The binder, an antibody Fv, covered a mostly helical patch on a DUF3795 domain-containing protein from an unclassified Candidatus Cloacimonadota organism. Aromatic side chains lay there among polar residues and short stretches of loop. All the structures and binding effects described here came from computation, and none was measured.

Target sequence: MAKLLSACGLDCPTCECYLATISNDPEQKADIAKRWSTNYHAEIKAEDINCEGCMSTGKRFSWTEQCPIRACVVAKGYENCSQCADFPCPTNQFLYDAVPAAKLNIEELRK

Starting design: VH: EVQLVESGGGLVQPGGSLRLSCAASGFTISFYVMHWVRQAPGKGLEWVASINLIGGYTSYADSVKGRFTISADTSKNTAYLQMNSLRAEDTAVYYCARDRQLFFSGDSEGTYLDYWGQGTLVTVSS VL: DIQMTQSPSSLSASVGDRVTITCRASQSTDNEVAWYQQKPGKAPKLLIYSDDNLASGVPSRFSGSRSGTDFTLTISSLQPEDFATYYCQQSDKKLTFGQGTKVEIK

The predicted pose of the binder on its target:
């Protein structure tokens, strides 16, 4: 299975926003927008459901602009945290505490 | 260790104002939806307000809409509840609570309040 | 808005008893339910999330289930520390709690 890693090591093909973007399915996007709006107490529209990966040059879900891990990786000119000598660090620890699989993906790249 | 500590409760007259604080430690509040839930003496739990800092959204129970304002200061890792035009029926212990869901995790599961503060008592009476 | 009607409002049971608490949603919802335990003078504690998942540190004698608009919390063998009030919660649009069920140990 081919992986596409975010800045922190999340596998973008496991994200429903990514999958809906790649399939370009308006009903899938509408369903995600409704569920994310309910679950995150937000007002997300189907037209907001666009993400080709947080490190892509294409579309990105707007909340990625506020991710401190992405900000750090972009500022250092890396593709993801695997290229950082200080890995793991306080900046990414909050995500790895919640999503250990993302850390494992980065560790595999550092081998 | 995740902790939430409420403060700012007290005795206030009807029509008065109070500001509650919820100081968080062990996590960053801007990455979670934060909630206020209250409990009148001898009564059940009542949701009051929610804030999604990343998205810039707030929501309120009908009973407090227009009178209460939820906000946060990320530099202090603290959420707030500004309570104006207080009424006797607002008398309660006010809890802040963290939604279990982390932003940027790639999944959305619903609202489940995994950490609560100890509560702060607001008493509204003459 | 979705209302959550909890039953019974209170019950008394002996240590070792099987206890069942039911919560009924006023209409069909796509959302899953949480259950909270609250001991006197303390904040609520998350027991069950997403209908049937145990929160961290919660004993396996607690379980949750769903049938249509009915949600059930079961304590398979009641222990003295389970004396508390229990609340269900849903979050379709707004957060709504049940009225609570007080469990007293005989």
């Amino acid at each position: 299975m081919a992986k596409l890693l975010s800045a922190c090591g999340l596998d973008c093909p496991t994200c429903e926003c990514y999958l809906a973007t790649i399939s370009n399915d308006p009903e899938q996007k509408a369903d995600i927008a409704k569920r994310w709006s309910t679950n995150y107490h937000a007002e997300i529209k189907a037209e907001d459901i666009n993400c080709e990966g947080c490190m892509s040059t294409g579309k990105r879900f707007s909340w990625t602009e506020q991710c401190p891990i992405r900000a750090c990786v972009v500022a250092k000119g890396y593709e993801n945290c695997s290229q950082c000598a200080d890995f793991p660090c306080p900046t990414n620890q909050f995500l790895y505490d919640a999503v250990p699989a993302a850390k494992l993906n980065i560790e595999e790249l550092r081998k | 260790e995740v902790q939430l500590v409420e403060s700012g409760g007290g005795l206030v007259q009807p029509g008065g104002s109070l500001r509650l604080s919820c100081a968080a430690s062990g996590f960053t509040i801007s990455f979670y939806v934060m909630h206020w839930v209250r409990q009148a003496p001898g009564k059940g739990l009542e949701w009051v307000a929610s804030i999604n800092l990343i998205g810039g959204y707030t929501s309120y129970a009908d009973s407090v809409k227009g009178r209460f304002t939820i906000s946060a200061d990320t530099s202090k890792n603290t959420a707030y509840l500004q309570m104006n035009s207080l009424r006797a029926e607002d008398t309660a212990v006010y809890y802040c609570a963290r939604d279990r869901q982390l932003f940027f995790s790639g999944d959305s599961e619903g609202t489940y309040l995994d950490y609560w503060g100890q509560g702060t008592l607001v008493t509204v009476s003459s | 808005d979705i209302q959550m009607t909890q039953s019974p409002s209170s019950l008394s049971a002996s240590v070792g008893d099987r206890v069942t608490i039911t919560c009924r949603a006023s209409q069909s919802t796509d959302n899953e339910v949480a259950w909270y335990q609250q001991k006197p003078g303390k904040a609520p504690k998350l027991l069950i999330y997403s209908d049937d998942n145990l929160a961290s540190g919660v004993p396996s004698r607690f379980s949750g289930s769903r049938s249509g608009t009915d949600f059930t919390l079961t304590i398979s063998s009641l222990q003295p520390e389970d004396f508390a009030t229990y609340y269900c919660q849903q979050s379709d649009k707004k957060l709504t709690f049940g009225q609570g069920t007080k469990v007293e140990i005989k």

Binder residues are marked HC (heavy chain) or LC (light chain), and unmarked residues belong to the target. Numbering runs sequentially along each chain. Each design was compared with its parent, the best design up to that point.

With HC G106F in CDR-H3, the binder was predicted to outperform its parent. The glycine had only grazed L10, whereas the phenylalanine lay against W36, F61, W63 and T64, and nearby HC F104 picked up P68. The new ring probably filled an aromatic recess that glycine, with no side chain, had left empty. This design became the parent.

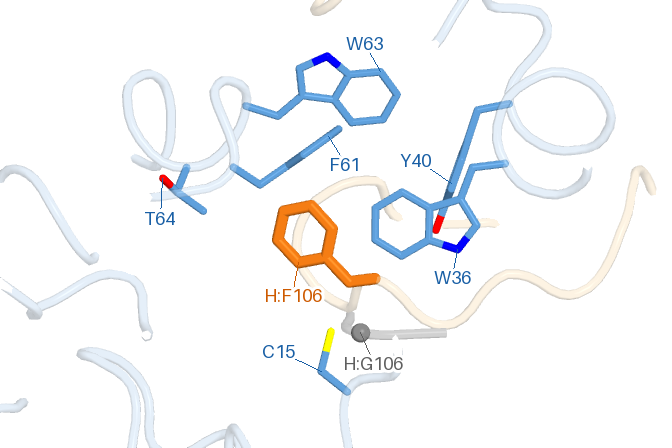
HC G106F beside target W36, Y40, F61, W63 and T64, with the old side chain gray, the new one orange and target residues blue. In every panel, a dashed line is a polar contact in that particular model; only those that persist from model to model count as bonds in the text.

With HC S30R + G55A + L102N in place, the modelled binder appeared to outbind the parent. HC R30 reached Q66 with a hydrogen bond where serine had made no lasting contact, HC A55 brushed A42 and W63, and HC N102 kept F94 but gave up L95. HC Y57 gained H41 while losing its bond to the E43 backbone, and LC K93 lost a backbone bond to H41. No single change could be credited, and all three were carried forward.

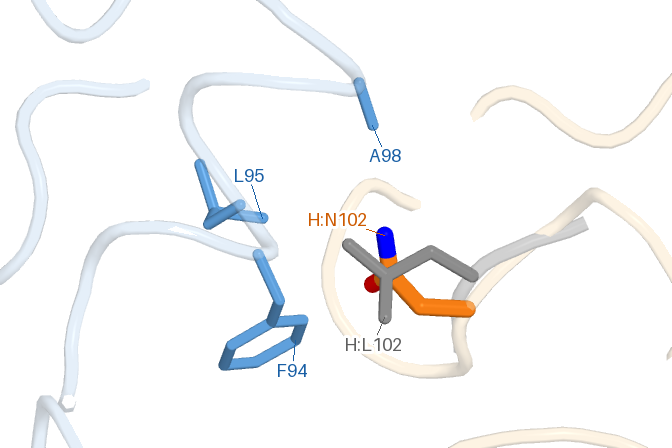
HC L102N near target F94, L95 and A98.

HC Q101N + S105T with LC E32Y rendered the binder far less potent in the prediction. HC N101 still touched Y40 but lost the glutamine's hydrogen bond to the N39 backbone, plausibly because it was a methylene shorter. HC T105 settled against V99, and LC position 32 stayed clear of the target. The lost bond was the likeliest cause, though it was not tested alone. The parent was kept.

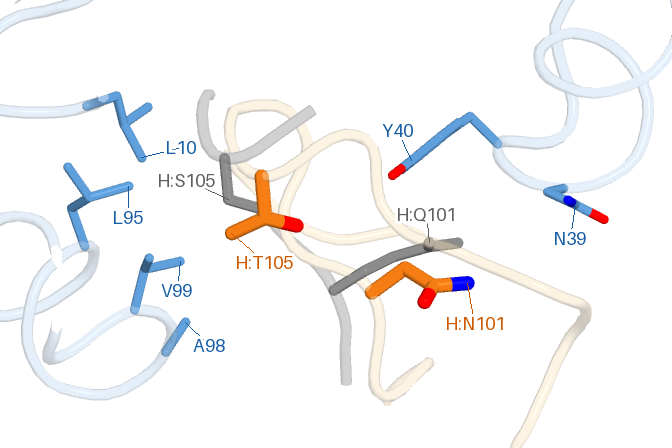
HC S105T and Q101N among target L10, N39, Y40, L95, A98 and V99.

LC K93G, in CDR-L3, left predicted binding about as it was. Lysine and glycine both only skimmed T38, so the long charged side chain seemed to contribute little. A new hydrogen bond from LC N31 to N39 brought no evident benefit, and the change was dropped.

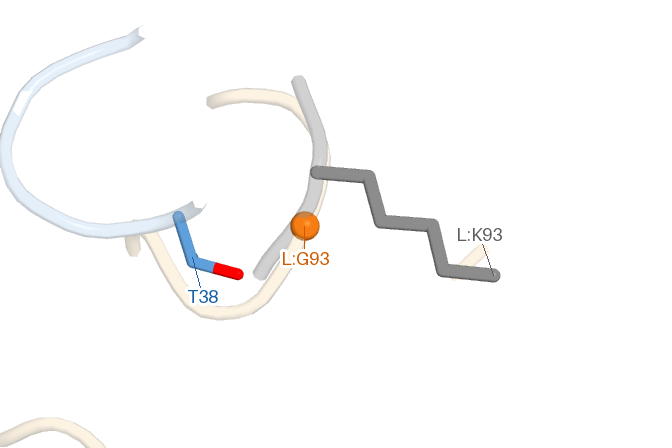
LC K93G next to target T38.

When HC R30Y + A55T + S105T went in, the design was predicted to match the parent, which stayed. Tyrosine preserved the hydrogen bond to Q66, while the threonines made firmer contact, HC T55 with W63 and HC T105 with V99. Since HC S105T was tolerated here, it looked less likely to explain the earlier steep drop.

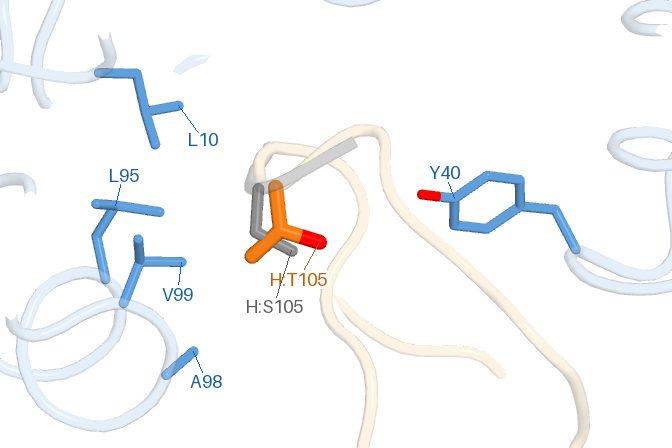
HC S105T with target L10, Y40, L95, A98 and V99.

With HC S108P alone, the binder appeared level with the parent in the model. Proline retained the serine's contacts with N39 and Y40, reached W36 and made a backbone hydrogen bond to N39. CDR-H3 seemed to accommodate the rigid ring, but the added contacts brought no gain, and the parent stood.

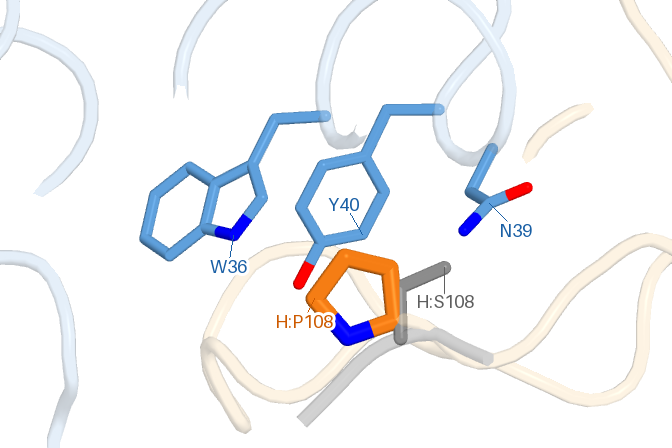
HC S108P beside target W36, N39 and Y40.

HC N52H + E109Q + T111V made the binder a much weaker one by prediction. In CDR-H2, histidine leaned on Y40 and W63 in place of the asparagine's hydrogen bond to the Y40 backbone. Valine, lacking a hydroxyl, lost the bond from HC T111 to H41, while HC position 109 remained marginal. HC V33 and HC Y57 also slipped off H41, and HC F31 off F94. Either lost bond could have unsettled the fit, and the design was set aside.

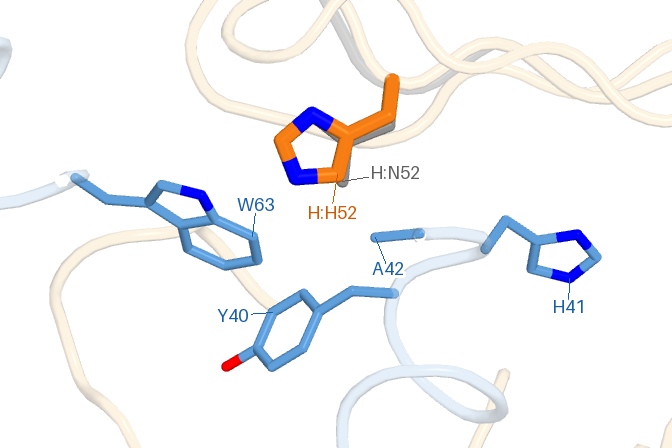
HC N52H among target Y40, H41, A42 and W63.

HC F103L + S105T + D107Q + S108P, all in CDR-H3, strengthened predicted binding. HC L103 kept the ring's contacts with Y40 and W63. HC T105 hydrogen-bonded to Y40 and rested on V99, HC Q107 bonded to Y40 through its backbone, and HC P108 lay against W36 and Y40. HC N102 also gained a bond to the F94 backbone. The proline and threonine had each appeared before without a gain, so the benefit may have come from the other changes or from the loop fitting better as a whole. This became the new parent.

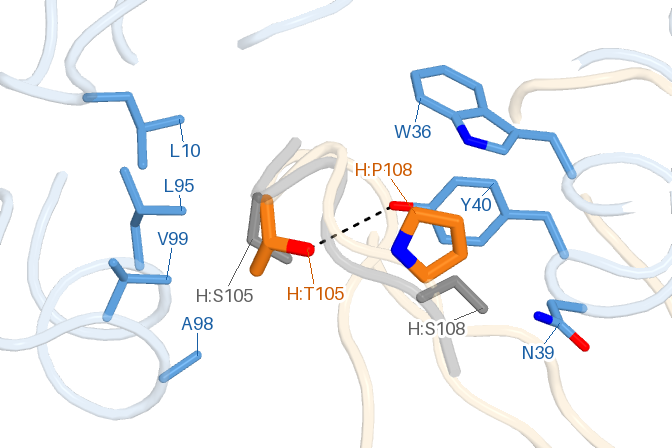
HC S105T and S108P with target L10, W36, N39, Y40, L95, A98 and V99.

Once HC F104I + Q107I and LC K93E were made, the parent was predicted to be the better binder and was retained. HC F104 had spanned W63, Q66, C67, P68 and F94, but isoleucine held only C67 and F94. HC I107 kept the backbone bond to Y40 and added V99, and LC E93 remained peripheral. The hydrogen bonds from HC N102 and HC T105 disappeared. Losing the broad, flat ring was the most plausible cause.

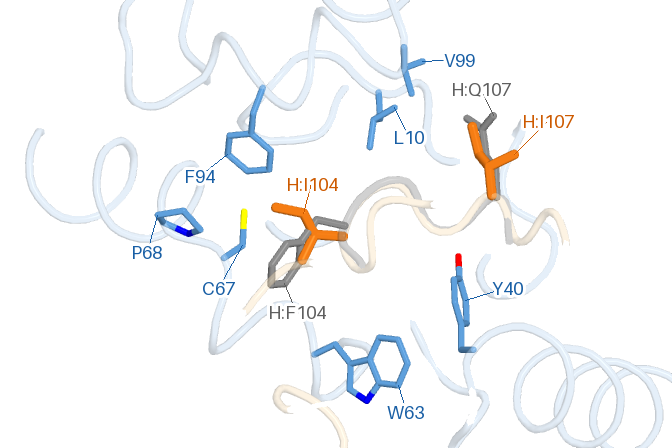
HC F104I and Q107I with target L10, Y40, W63, C67, P68, F94 and V99.

With LC D92G in place, the binder was expected to equal the parent. The aspartate had just brushed T38, and glycine did no more at T38 and H41. The negative charge appeared to matter little at this edge, and the change was not kept.

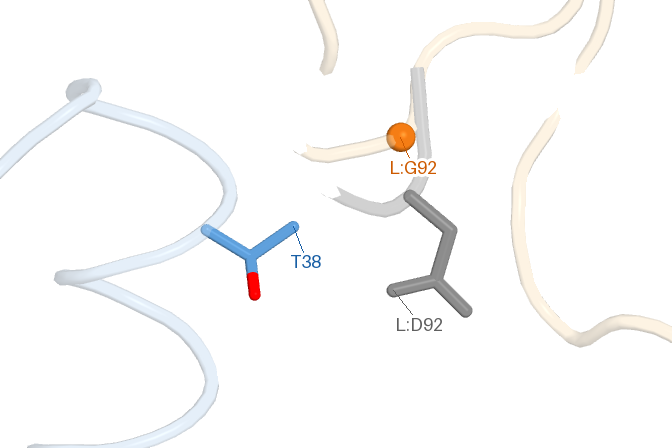
LC D92G near target T38.

LC S91H left the binder about equally potent in the prediction. Serine had made only glancing contact with T38, whereas the longer histidine lay against N39 and hydrogen-bonded to it. A polar bond at the rim may do little more than replace one to water. The parent was unchanged.

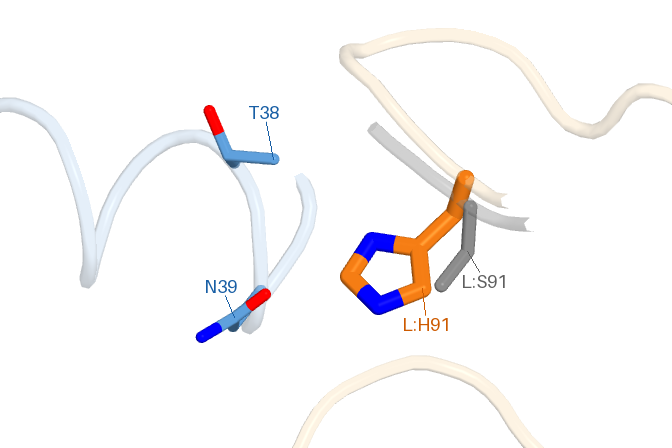
LC S91H beside target T38 and N39.

HC Y32F + Y57F with LC K93P had no clear effect on computed binding and went no further. HC F57 covered H41, A42 and E43 just as tyrosine had, suggesting that the hydroxyl was dispensable. HC position 32 lost a faint contact with F94, and LC P93 rested on T38.

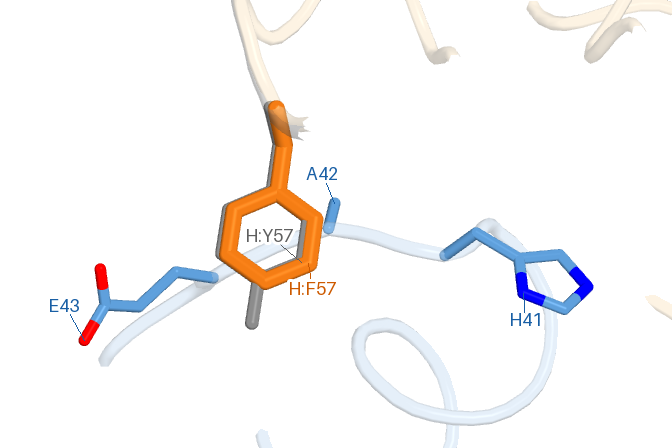
HC Y57F against target H41, A42 and E43.

When LC K93S was introduced, the design was predicted to match the parent. Serine gave up the lysine's fleeting contacts with S37, T38 and H41, and HC A55 eased away from A42. As with glycine, removing the lysine seemed to cost nothing, but there was no gain to carry forward.

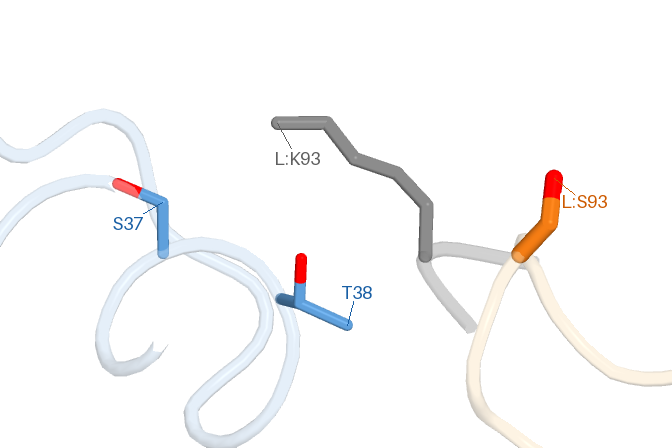
LC K93S near target S37 and T38.

With HC N52H + I54T + F104W, the modelled binder fell far short of the parent, which was kept. Histidine again forfeited the bond to the Y40 backbone. HC T54 preserved the isoleucine's contacts with W63 and Q66, while the bulkier HC W104 lost W63. HC R30 let go of Q66, and HC Y57 of H41. Both designs containing HC N52H had dropped steeply, which cast suspicion on it, although the tryptophan may have contributed.

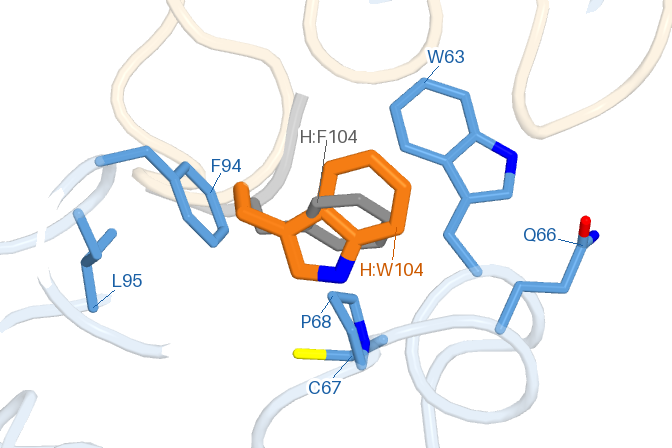
HC F104W among target W63, Q66, C67, P68, F94 and L95.

HC L53Y + I54Y + Y57R, all in CDR-H2, made the binder far less potent by prediction. HC Y53, like the leucine, stayed off the target. HC Y54 still touched W63 and Q66 but lost the backbone hydrogen bond to Q66, and HC R57 formed a salt bridge with E43 while leaving H41. HC A55 lost W63, and HC Q107 its bond to Y40. The larger residues may have displaced the loop, at a cost an exposed salt bridge could not repay. The parent stayed.

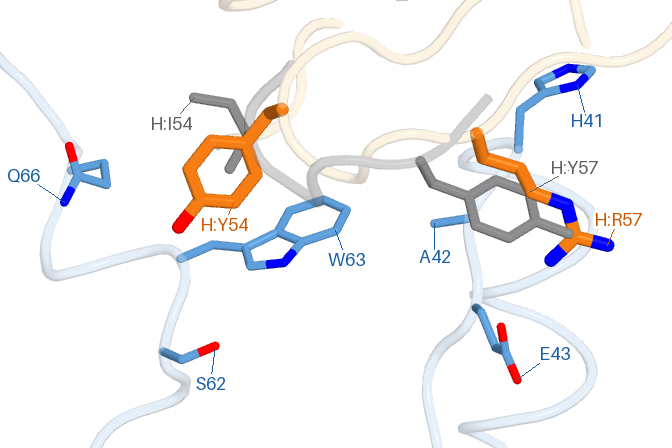
HC Y57R and I54Y with target H41, A42, E43, S62, W63 and Q66.

HC R30K, in CDR-H1, left predicted binding essentially unchanged and was not adopted. Arginine had hydrogen-bonded to both the side chain and backbone of Q66, which lysine only grazed. Those bonds therefore seemed to be worth little, perhaps because they were exposed to solvent.

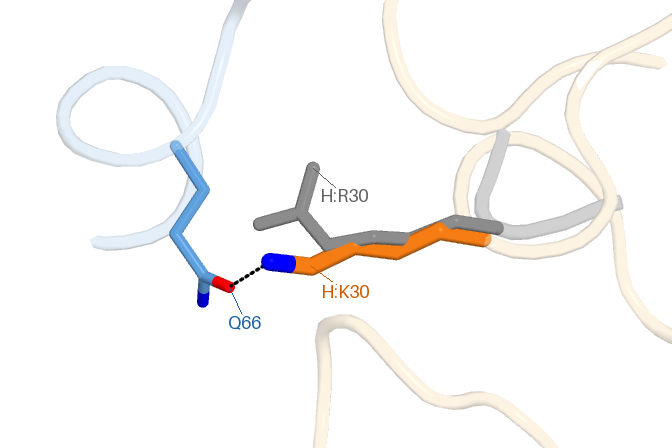
HC R30K next to target Q66.

The best design overall carried HC S30R + G55A + L102N + F103L + S105T + G106F + D107Q + S108P and the original light chain. It was predicted to bind far better than the starting design, with a confidently modelled interface.

Final design: VH: EVQLVESGGGLVQPGGSLRLSCAASGFTIRFYVMHWVRQAPGKGLEWVASINLIAGYTSYADSVKGRFTISADTSKNTAYLQMNSLRAEDTAVYYCARDRQNLFTFQPEGTYLDYWGQGTLVTVSS VL: DIQMTQSPSSLSASVGDRVTITCRASQSTDNEVAWYQQKPGKAPKLLIYSDDNLASGVPSRFSGSRSGTDFTLTISSLQPEDFATYYCQQSDKKLTFGQGTKVEIK

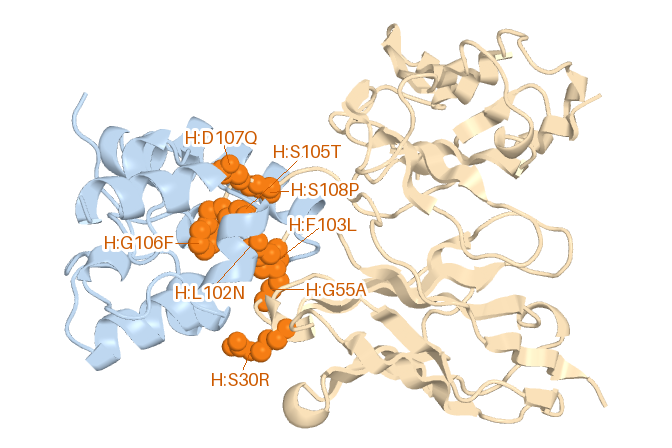
The whole final complex, with the target pale blue, the binder pale orange and side chains that differ from the start as orange spheres.

The predictions favored a heavy chain that filled the target's aromatic surface. Phenylalanine at HC 106, against W36, F61, W63 and T64, was the only change to give a gain by itself. Phenylalanine was also preferred at HC 104, between W63, P68 and F94, where designs with isoleucine or tryptophan fared worse. Around Y40, the favored loop combined leucine at HC 103, threonine at HC 105, glutamine at HC 107 and proline at HC 108.

They also favored keeping the polar anchors: HC N52 to the Y40 backbone, HC Q101 to the N39 backbone and HC T111 to H41. A compact residue at HC 54 and an aromatic ring at HC 57 looked safest, although these preferences, like the anchors, rested on grouped changes. The changes to avoid were those that shortened or removed an anchor or crowded CDR-H2. HC 30 and LC 91 to 93 tolerated varied side chains, and extra contacts there showed no predicted benefit of their own.